Designing a minibinder for a TraR/DksA family regulator

The surface this binder covers is formed by helices of the target and an adjoining loop. Leucines, alanines and threonines make up much of it, with a tyrosine and some charged side chains among them. The target is a TraR/DksA family transcriptional regulator from the Telluria group, possibly one domain of it, and the binder is a 93-residue minibinder. All structures and binding effects here are computed predictions, not laboratory measurements.

Target sequence: MNGLETQQWETLQERLRQDYAGLLAQLADETLHTAALRRPLPHETQASPSDNASQRSFEAQQMEAAAHTLQQLQSVRHALTKFAEASYGLCESCGDHIGYSRLNARPDARLCIDCQTRAELHGRPQPA

Starting binder: SMSPEEKKIERLKKALEYLAGVVRKNMSEDMDEARRILRYYLGDDDYKGAEEMAKNEDKVRALIAALKKLKFKNPILKAKMKGAIERLEDALQ

Structure prediction before any mutation:
């Protein structure tokens, strides 16, 4: 279906389900760490400026990690919904087959390589 | 006359408001971590936060997963939290 053999279709779906579960567990851990960091420490009332700056930098890194993990989680769920719609493996831009080689490397890919390349060029006003 | 998606969002909103009520009504220090997690996801306004959160199924699943990692010493509070989490899981169906 959509350029995929039945076994490839089923294997990719199961990998995506496992990826979702793993990312969800990772995000739950990141949430607990981020929520705990907002708790005043018993000795922060004698605050060292260096300790407070280091804590804020660490908190910012944790919030960025959680946002990134959530973005990955949403990308994986989007791919999983395409199995129910029978559209998994189709490029969202041109409708062509994404191809097993690309999906095996990136199961949540939305675009074929040609459309991905064009999107990256137009999304960057200056070449990277 | 509501679409299936709108009905799901309404069920999720009500389940999130129920969870917030369980946590808010229980003044035990045993609920401190749950309160911090809810503040992280819902913000300071439970009703507005629940409305926004209900539109993002992945955030709801993340909230559930985080709450399931918590340990409660009081078995009554543990049972109340389990019930509130089950309401959210049911609403996700």
């Amino acid at each position: 279906m959509n350029g995929l053999e039945t076994q490839q279709w089923e294997t990719l779906q199961e990998r995506l389900r496992q990826d979702y579960a793993g990312l969800l567990a990772q995000l739950a851990d990141e949430t607990l760490h981020t929520a705990a960091l907002r708790r005043p420490l018993p000795h922060e009332t004698q605050a060292s400026p260096s300790d407070n700056a280091s804590q804020r930098s660490f908190e910012a890194q944790q919030m960025e990690a959680a946002a990134h993990t959530l973005q990955q989680l949403q990308s994986v769920r989007h791919a999983l919904t395409k199995f129910a719609e029978a559209s998994y493996g189709l490029c969202e831009s041109c409708g062509d087959h994404i191809g097993y080689s690309r999906l095996n490397a990136r199961p949540d890919a939305r675009l074929c390589i040609d459309c991905q390349t064009r999107a990256e060029l137009h999304g960057r006003p200056q070449p990277a | 006359s509501m679409s299936p998606e709108e009905k799901k969002i309404e069920r999720l909103k009500k389940a999130l408001e129920y969870l917030a009520g369980v946590v808010r009504k229980n003044m035990s220090e045993d609920m401190d971590e749950a309160r911090r997690i809810l503040r992280y996801y819902l913000g300071d306004d439970d009703y507005k936060g629940a409305e926004e959160m209900a539109k993002n199924e992945d955030k709801v699943r993340a909230l559930i997963a985080a709450l399931k990692k918590l340990k409660f010493k009081n078995p009554i509070l543990k049972a109340k939290m389990k019930g509130a989490i089950e309401r959210l899981e049911d609403a996700l169906q």

At the start, the binder's helix 2 lies along target T31 to R39, while its helix 4 spans target Y20 to L32 and L70 to R77. Mutations always refer to the binder. Each mutant is built from and compared with the parent, the best design so far.

Q: Is K59I+R61I predicted to gain or lose affinity for the target?

A: It is predicted to lose a great deal. In the parent's helix 4, K59 rests against target L70, and R61 against target Y20 and L24. Isoleucine keeps the hydrocarbon character but gives up reach and charge, which may matter at either site. The mutant has no reliable bound model and is dropped.

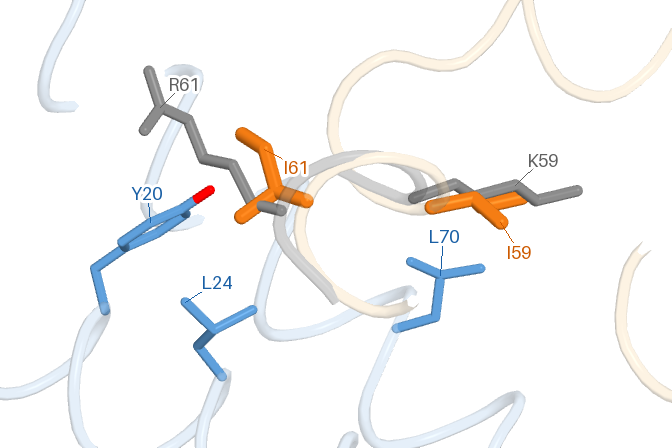
R61I and K59I beside target Y20, L24 and L70, with old side chains gray, new ones orange and target residues blue, as in all close-ups. Here and below, any dashes link polar atoms that lie close in one sampled model; only those that persist from model to model count as bonds in the text.

Q: How should Y41G+R61E rank against the parent in predicted binding?

A: Far below it. Binder Y41, in helix 2, touches and hydrogen-bonds to target T31, and glycine removes that side chain while probably loosening the helix. R61E shortens the side chain by target Y20 and L24 and reverses its charge. Either could explain why no convincing complex emerges.

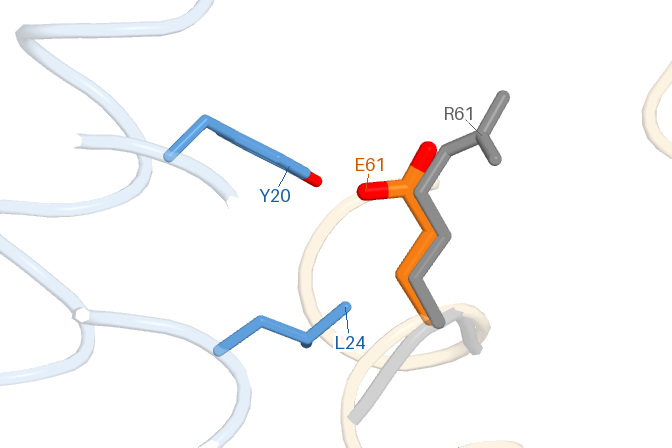
R61E near target Y20 and L24, with the mutant overlaid on the parent's pose.

Q: Is D58Y+K69Q predicted to improve or worsen binding?

A: It worsens it sharply, leaving the binder's placement uncertain. Both mutations remove a salt bridge from helix 4. Binder D58 pairs with target R77 and hydrogen-bonds to target Y20, while binder K69 pairs with target D29. A bulky tyrosine and a neutral glutamine cannot replace those charges, though the cost of each is unknown.

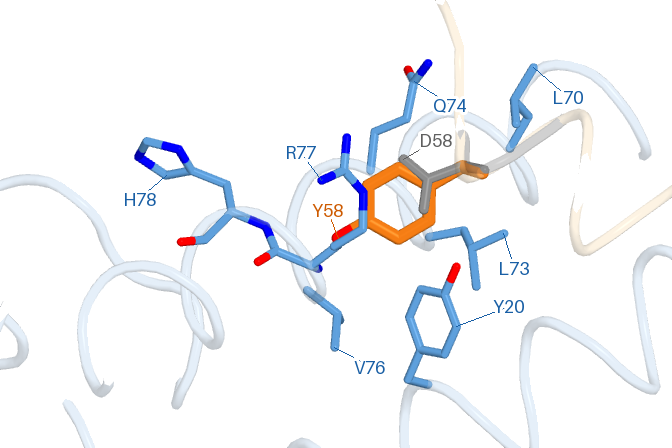
D58Y among target Y20, L73, Q74 and R77, with the mutant overlaid on the parent's pose.

Q: Does D58Q+R61K make the binder less effective in the prediction?

A: Yes, much less, and no dependable pose is found. Glutamine at binder 58 can still hydrogen-bond, but it is longer and has no charge to offer target R77. Lysine at 61 stays positive but lacks arginine's flat tip beside target Y20. These mild-looking changes suggest that at least one site needs quite specific chemistry.

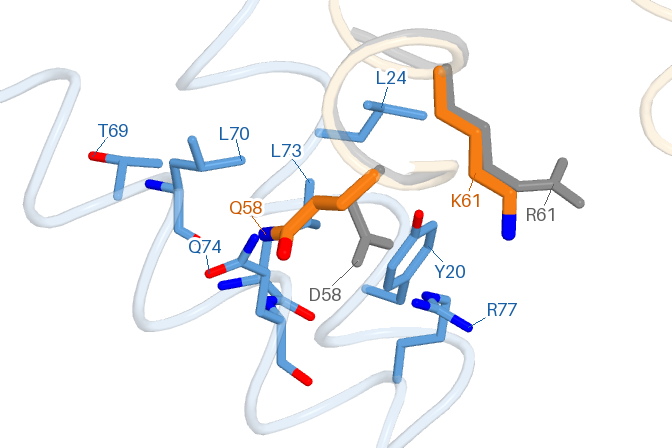
D58Q and R61K near target Y20, L24 and R77, with the mutant overlaid on the parent's pose.

Q: Compared with the parent, does E57M+A65L gain or lose predicted affinity?

A: Neither; it is about conserved. In helix 4, methionine at 57 gives up the glutamate's contact with target R77, while leucine at 65 touches target L24 just as alanine does. Elsewhere, binder D32 and R36 reach target L41, and binder A66 leaves target T31. The changes may cancel or simply matter little, and the parent stays.

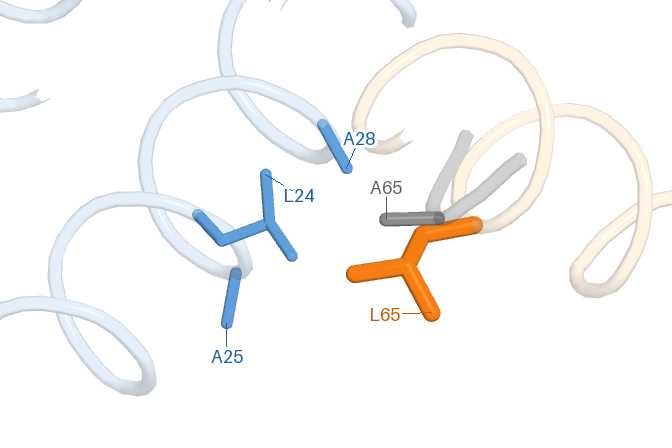
A65L beside target L24, A25 and A28.

Q: Is R36A+N56R predicted to raise or lower affinity?

A: It is predicted to lower it greatly. Binder R36, in helix 2, lies against target A35 and R39, so alanine removes contact surface along with a clash of like charges. Binder N56, in a loop, only grazes target Q74, and an arginine there may be unwelcome so near target R77. The mutant gives no trustworthy complex to tell these ideas apart.

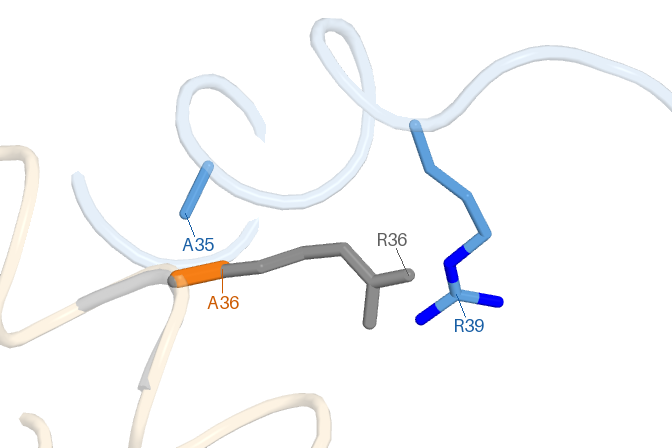
R36A near target A35 and R39, with the mutant overlaid on the parent's pose.

Q: Where should D58S+A66E rank relative to the parent in modelled binding?

A: Far beneath it, without a settled pose. Serine at binder 58 cannot form the salt bridge with target R77. Glutamate at 66, also in helix 4, puts a charge where alanine fits against target A28 and T31. Burying a carboxylate there is probably costly, so both mutations are suspects.

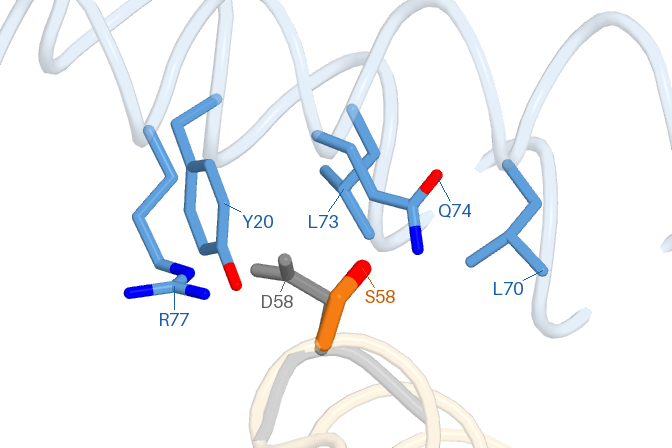
D58S near target Y20, L73 and R77, with the mutant overlaid on the parent's pose.

Q: Can you tell whether A65L+A66V improves or worsens predicted binding?

A: It improves it. Binder L65 now covers target A28 as well as L24, and V66 meets target A28 and L32 where alanine met A28 and T31. Binder D32 also gains a hydrogen bond to target H43, while K69 loses touch with target A28. Larger hydrophobic side chains plausibly fill the space around that small alanine. A65L brought no gain alongside E57M, so the credit goes to the pair, and this mutant becomes the parent.

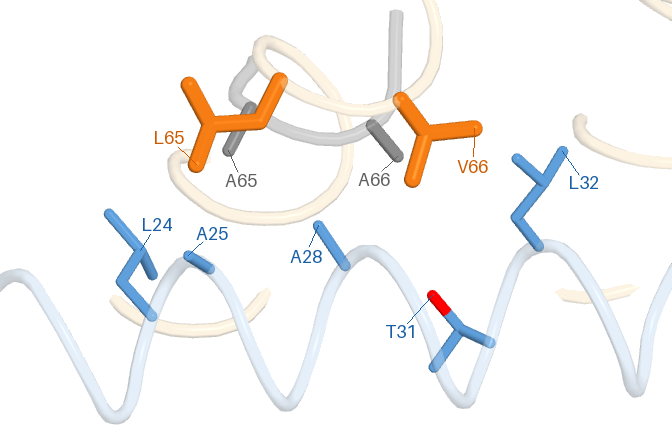
A66V and A65L against target L24, A28, T31 and L32.

Q: Does I37V+Y41Q render the binder less effective in the model?

A: No, more effective. In helix 2, I37 rests on target L32, whereas valine only brushes L32 and A35. Glutamine at 41 keeps the tyrosine's contact with target T31 but not its hydrogen bond. Meanwhile binder Y40 reaches target M63 and binder V66 picks up target T31, so the smaller side chains may let their neighbours settle better. Both mutations pass into the new parent.

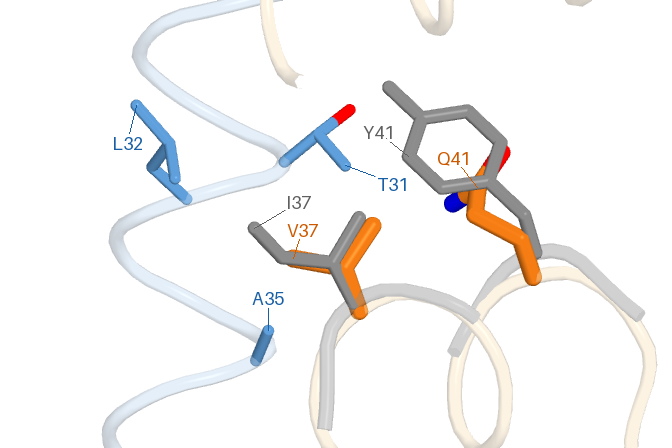
I37V and Y41Q beside target T31, L32 and A35.

Q: Does R36Y+V37I gain or lose modelled affinity against the parent?

A: It loses heavily, and the binder shifts on the target. Binder R36 and V37 lie lightly by target A35, but Y36 lands on target Y20 and R77, and I37 on target L27. Isoleucine at 37 was compatible with the original pose in earlier designs, which casts suspicion on the tyrosine without isolating it. The parent stays.

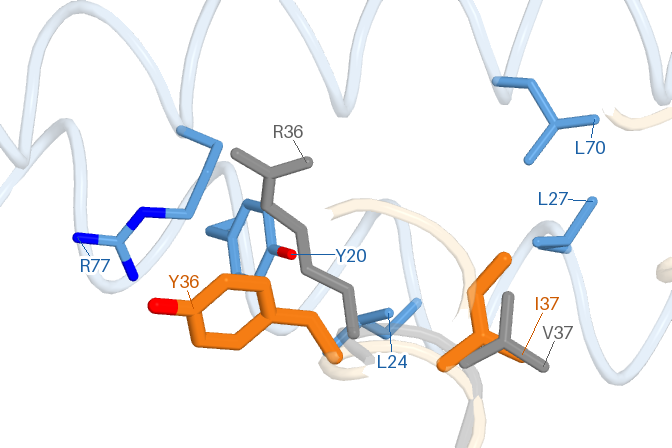
R36Y and V37I near target Y20, L27 and R77, with the parent overlaid on the mutant's pose.

Q: Is L65W+V66L expected to bind more tightly or more weakly?

A: Much more weakly, by the prediction, which finds no credible docking. Binder L65 and V66 already fit against target L24, A28, T31 and L32. Tryptophan and leucine are hydrophobic too, but their extra bulk probably holds helix 4 away from this surface.

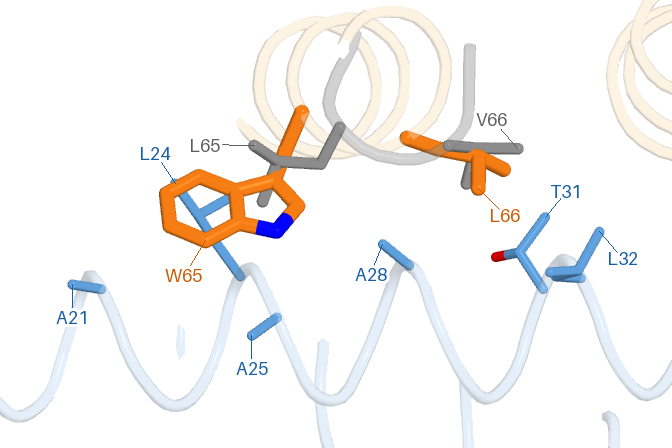
L65W and V66L beside target L24, A28, T31 and L32.

Q: How should R36A+Y40F rank against the parent for expected binding?

A: Far lower, and in a different pose. Binder Y40, in helix 2, spans target T31, T34, A35, R38 and M63, whereas F40 ends up on target L24, A25 and A28. Binder residue 36 moves from the fringe of target A35 to Y20 and L24. Removing the charge and the hydroxyl may let this helix stray onto another hydrophobic patch.

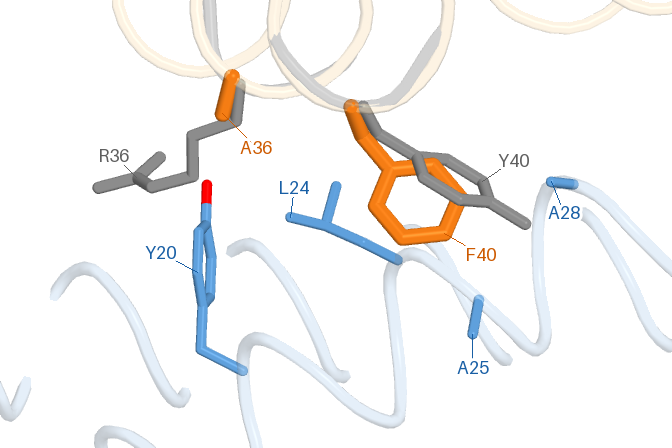
Y40F and R36A near target Y20, L24, A25 and A28, with the parent overlaid on the mutant's pose.

Q: Is D32S+L65T expected to improve or worsen binding?

A: It worsens it greatly. Position 32, in the binder's helix 2, has no consistent target contact in this parent or the mutant. Threonine at 65 keeps target A28 but loses L24, and binder Y40 slips off target R38 and M63. A polar, branched residue probably suits this hydrophobic site and its helix poorly, although D32S may contribute.

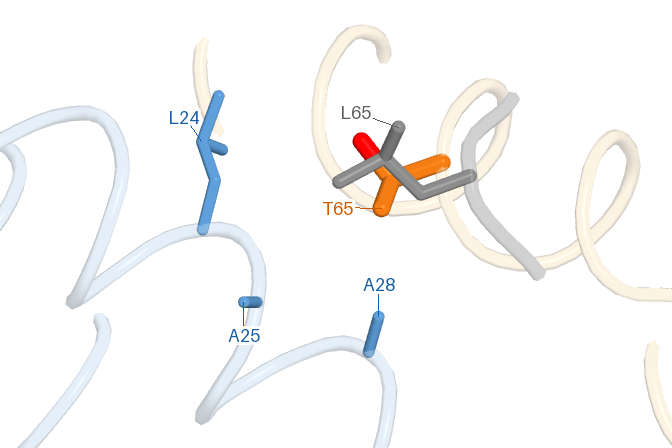
L65T beside target L24, A25 and A28.

Q: Does E29D+E57T leave the binder less effective in the prediction?

A: No, about equally effective. Binder residue 29, in helix 2, has no lasting hold on the target in either form. Threonine at 57 only skims target R77, which glutamate rests against. Together with E57M, this suggests that the contact is dispensable. The parent is retained.

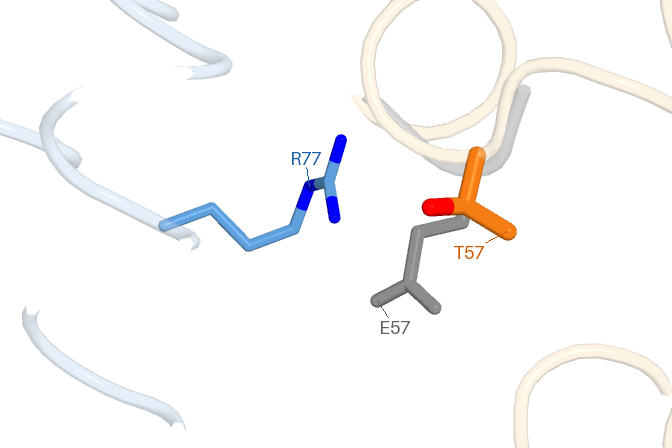
E57T beside target R77.

Q: Does E29T+V66A gain or lose computed affinity compared with the parent?

A: Neither; it stays about the same. Binder residue 29 again makes no regular contact, and alanine at 66 touches target A28, T31 and L32 just as valine does. Binder L65 loses target A28, while V37 gains target A35. Valine therefore seems optional in this background, despite its part in an earlier gain. The parent is unchanged.

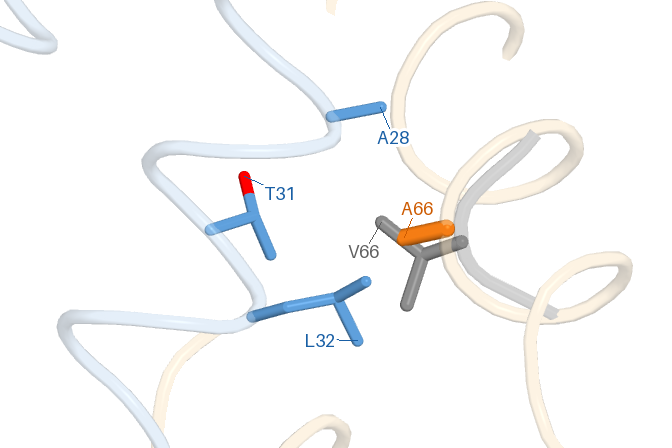
V66A against target A28, T31 and L32.

Q: Is E33D+L70M expected to gain or lose affinity?

A: Likely neither; predicted affinity holds about steady. Binder E33, in helix 2, and binder L70, in a loop, both just brush target L32. The shorter aspartate loses that touch and methionine keeps it. Conservative changes at the rim seem to matter little, and neither is carried forward.

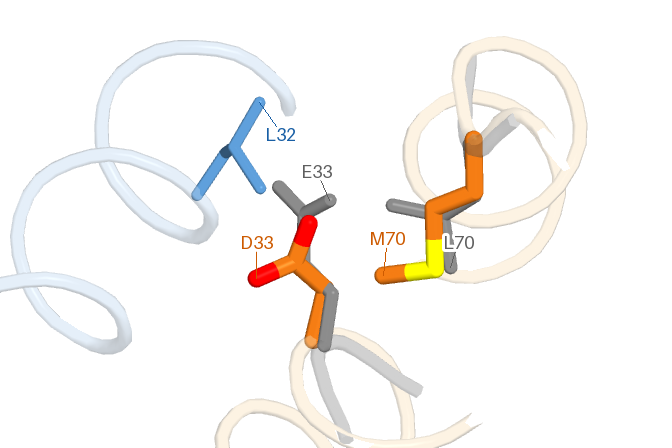
L70M and E33D near target L32.

Q: Where should R39V+E57Y rank beside the parent in predicted binding?

A: Roughly level with it. Valine removes the positive charge of binder R39, in helix 2, from near target R38, and tyrosine at 57 gives up target R77. Neither new side chain engages the target consistently, though binder R61 gains a hydrogen bond to target Y20. Easing the apparent repulsion brings no net benefit in this pair, so the parent remains.

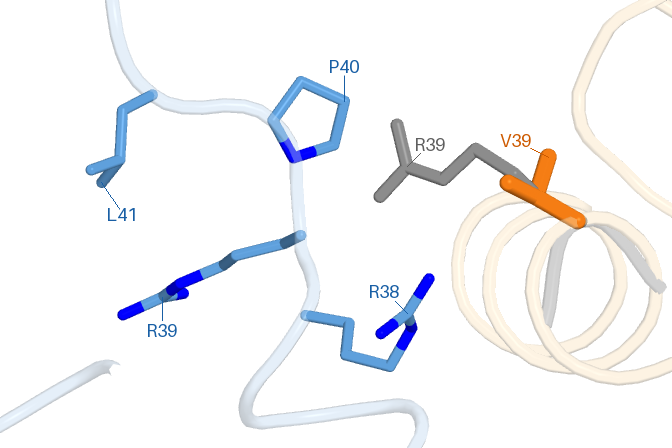
R39V near target R38, R39, P40 and L41.

Q: Does Y40F+N56D improve or worsen binding in the model?

A: It worsens it. Phenylalanine at binder 40 keeps target T31, T34 and A35 but loses R38 and M63. Aspartate at binder 56 forms a hydrogen bond to target Q74, where asparagine only grazes target L70. The tyrosine's hydroxyl may supply useful reach, which fits both Y40F mutants, though neither tests it alone. This mutant is set aside.

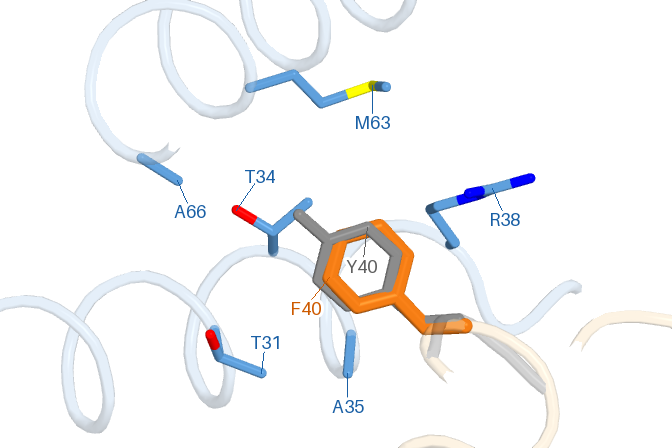
Y40F among target T31, T34, A35, R38 and M63.

Q: Is D58N+L70I predicted to make the binder less effective?

A: Yes, far less, with no reliable placement on the target. Asparagine nearly matches the shape of binder D58 but cannot form its salt bridge with target R77. Binder L70 is marginal to target L32 and tolerated methionine. The missing charge is thus the likelier cause, consistent with every other mutant at 58, although L70I is not cleared.

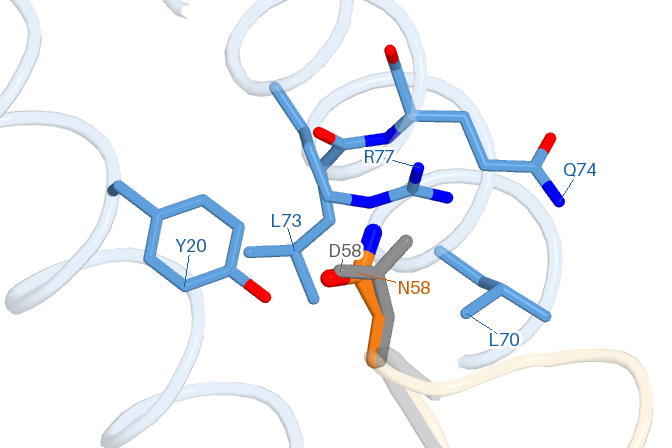
D58N near target Y20, L73 and R77, with the mutant overlaid on the parent's pose.

The best design overall carries I37V+Y41Q+A65L+A66V. It is predicted to bind far better than the start, with a confidently modelled interface.

Final binder: SMSPEEKKIERLKKALEYLAGVVRKNMSEDMDEARRVLRYQLGDDDYKGAEEMAKNEDKVRALILVLKKLKFKNPILKAKMKGAIERLEDALQ

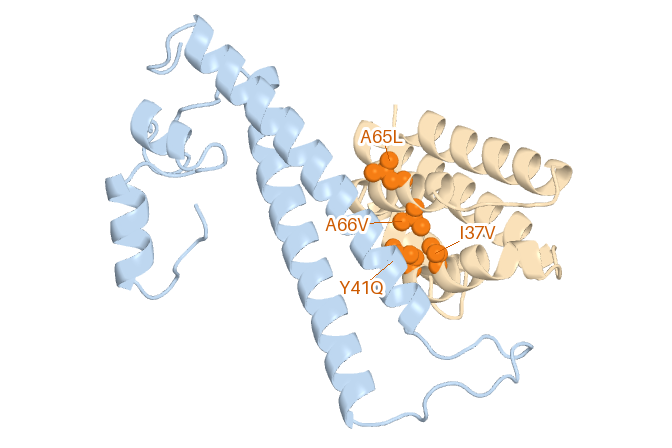
The final complex, with the target pale blue, the binder pale orange and side chains that differ from the start shown as orange spheres.

What does this target want from a binder? Every mutant pairs its mutations, so preferences at single positions are inferences. On helix 4, the predictions favor aspartate at 58, paired with target R77 and hydrogen-bonded to target Y20, and arginine at 61 across target Y20 and L24. They favor modest hydrophobic side chains around target A28, with leucine at 65 and valine or alanine at 66. Binder A62 on target L27, K59 on target L70 and K69 paired with target D29 complete this face, though the evidence for them is thinner.

On helix 2, the predictions favor tyrosine at 40, reaching from target T31 to R38 and M63, along with the smaller pairing of valine at 37 and glutamine at 41. Arginine at 36 is worth keeping despite its light contact, since every mutant replacing it fares much worse. Binder positions 29, 33, 39 and 57 accept the changes tried. The predictions argue against losing the charge at 58, replacing the arginine at 61, removing the hydroxyl at 40, and putting great bulk or polar side chains at 65 and 66.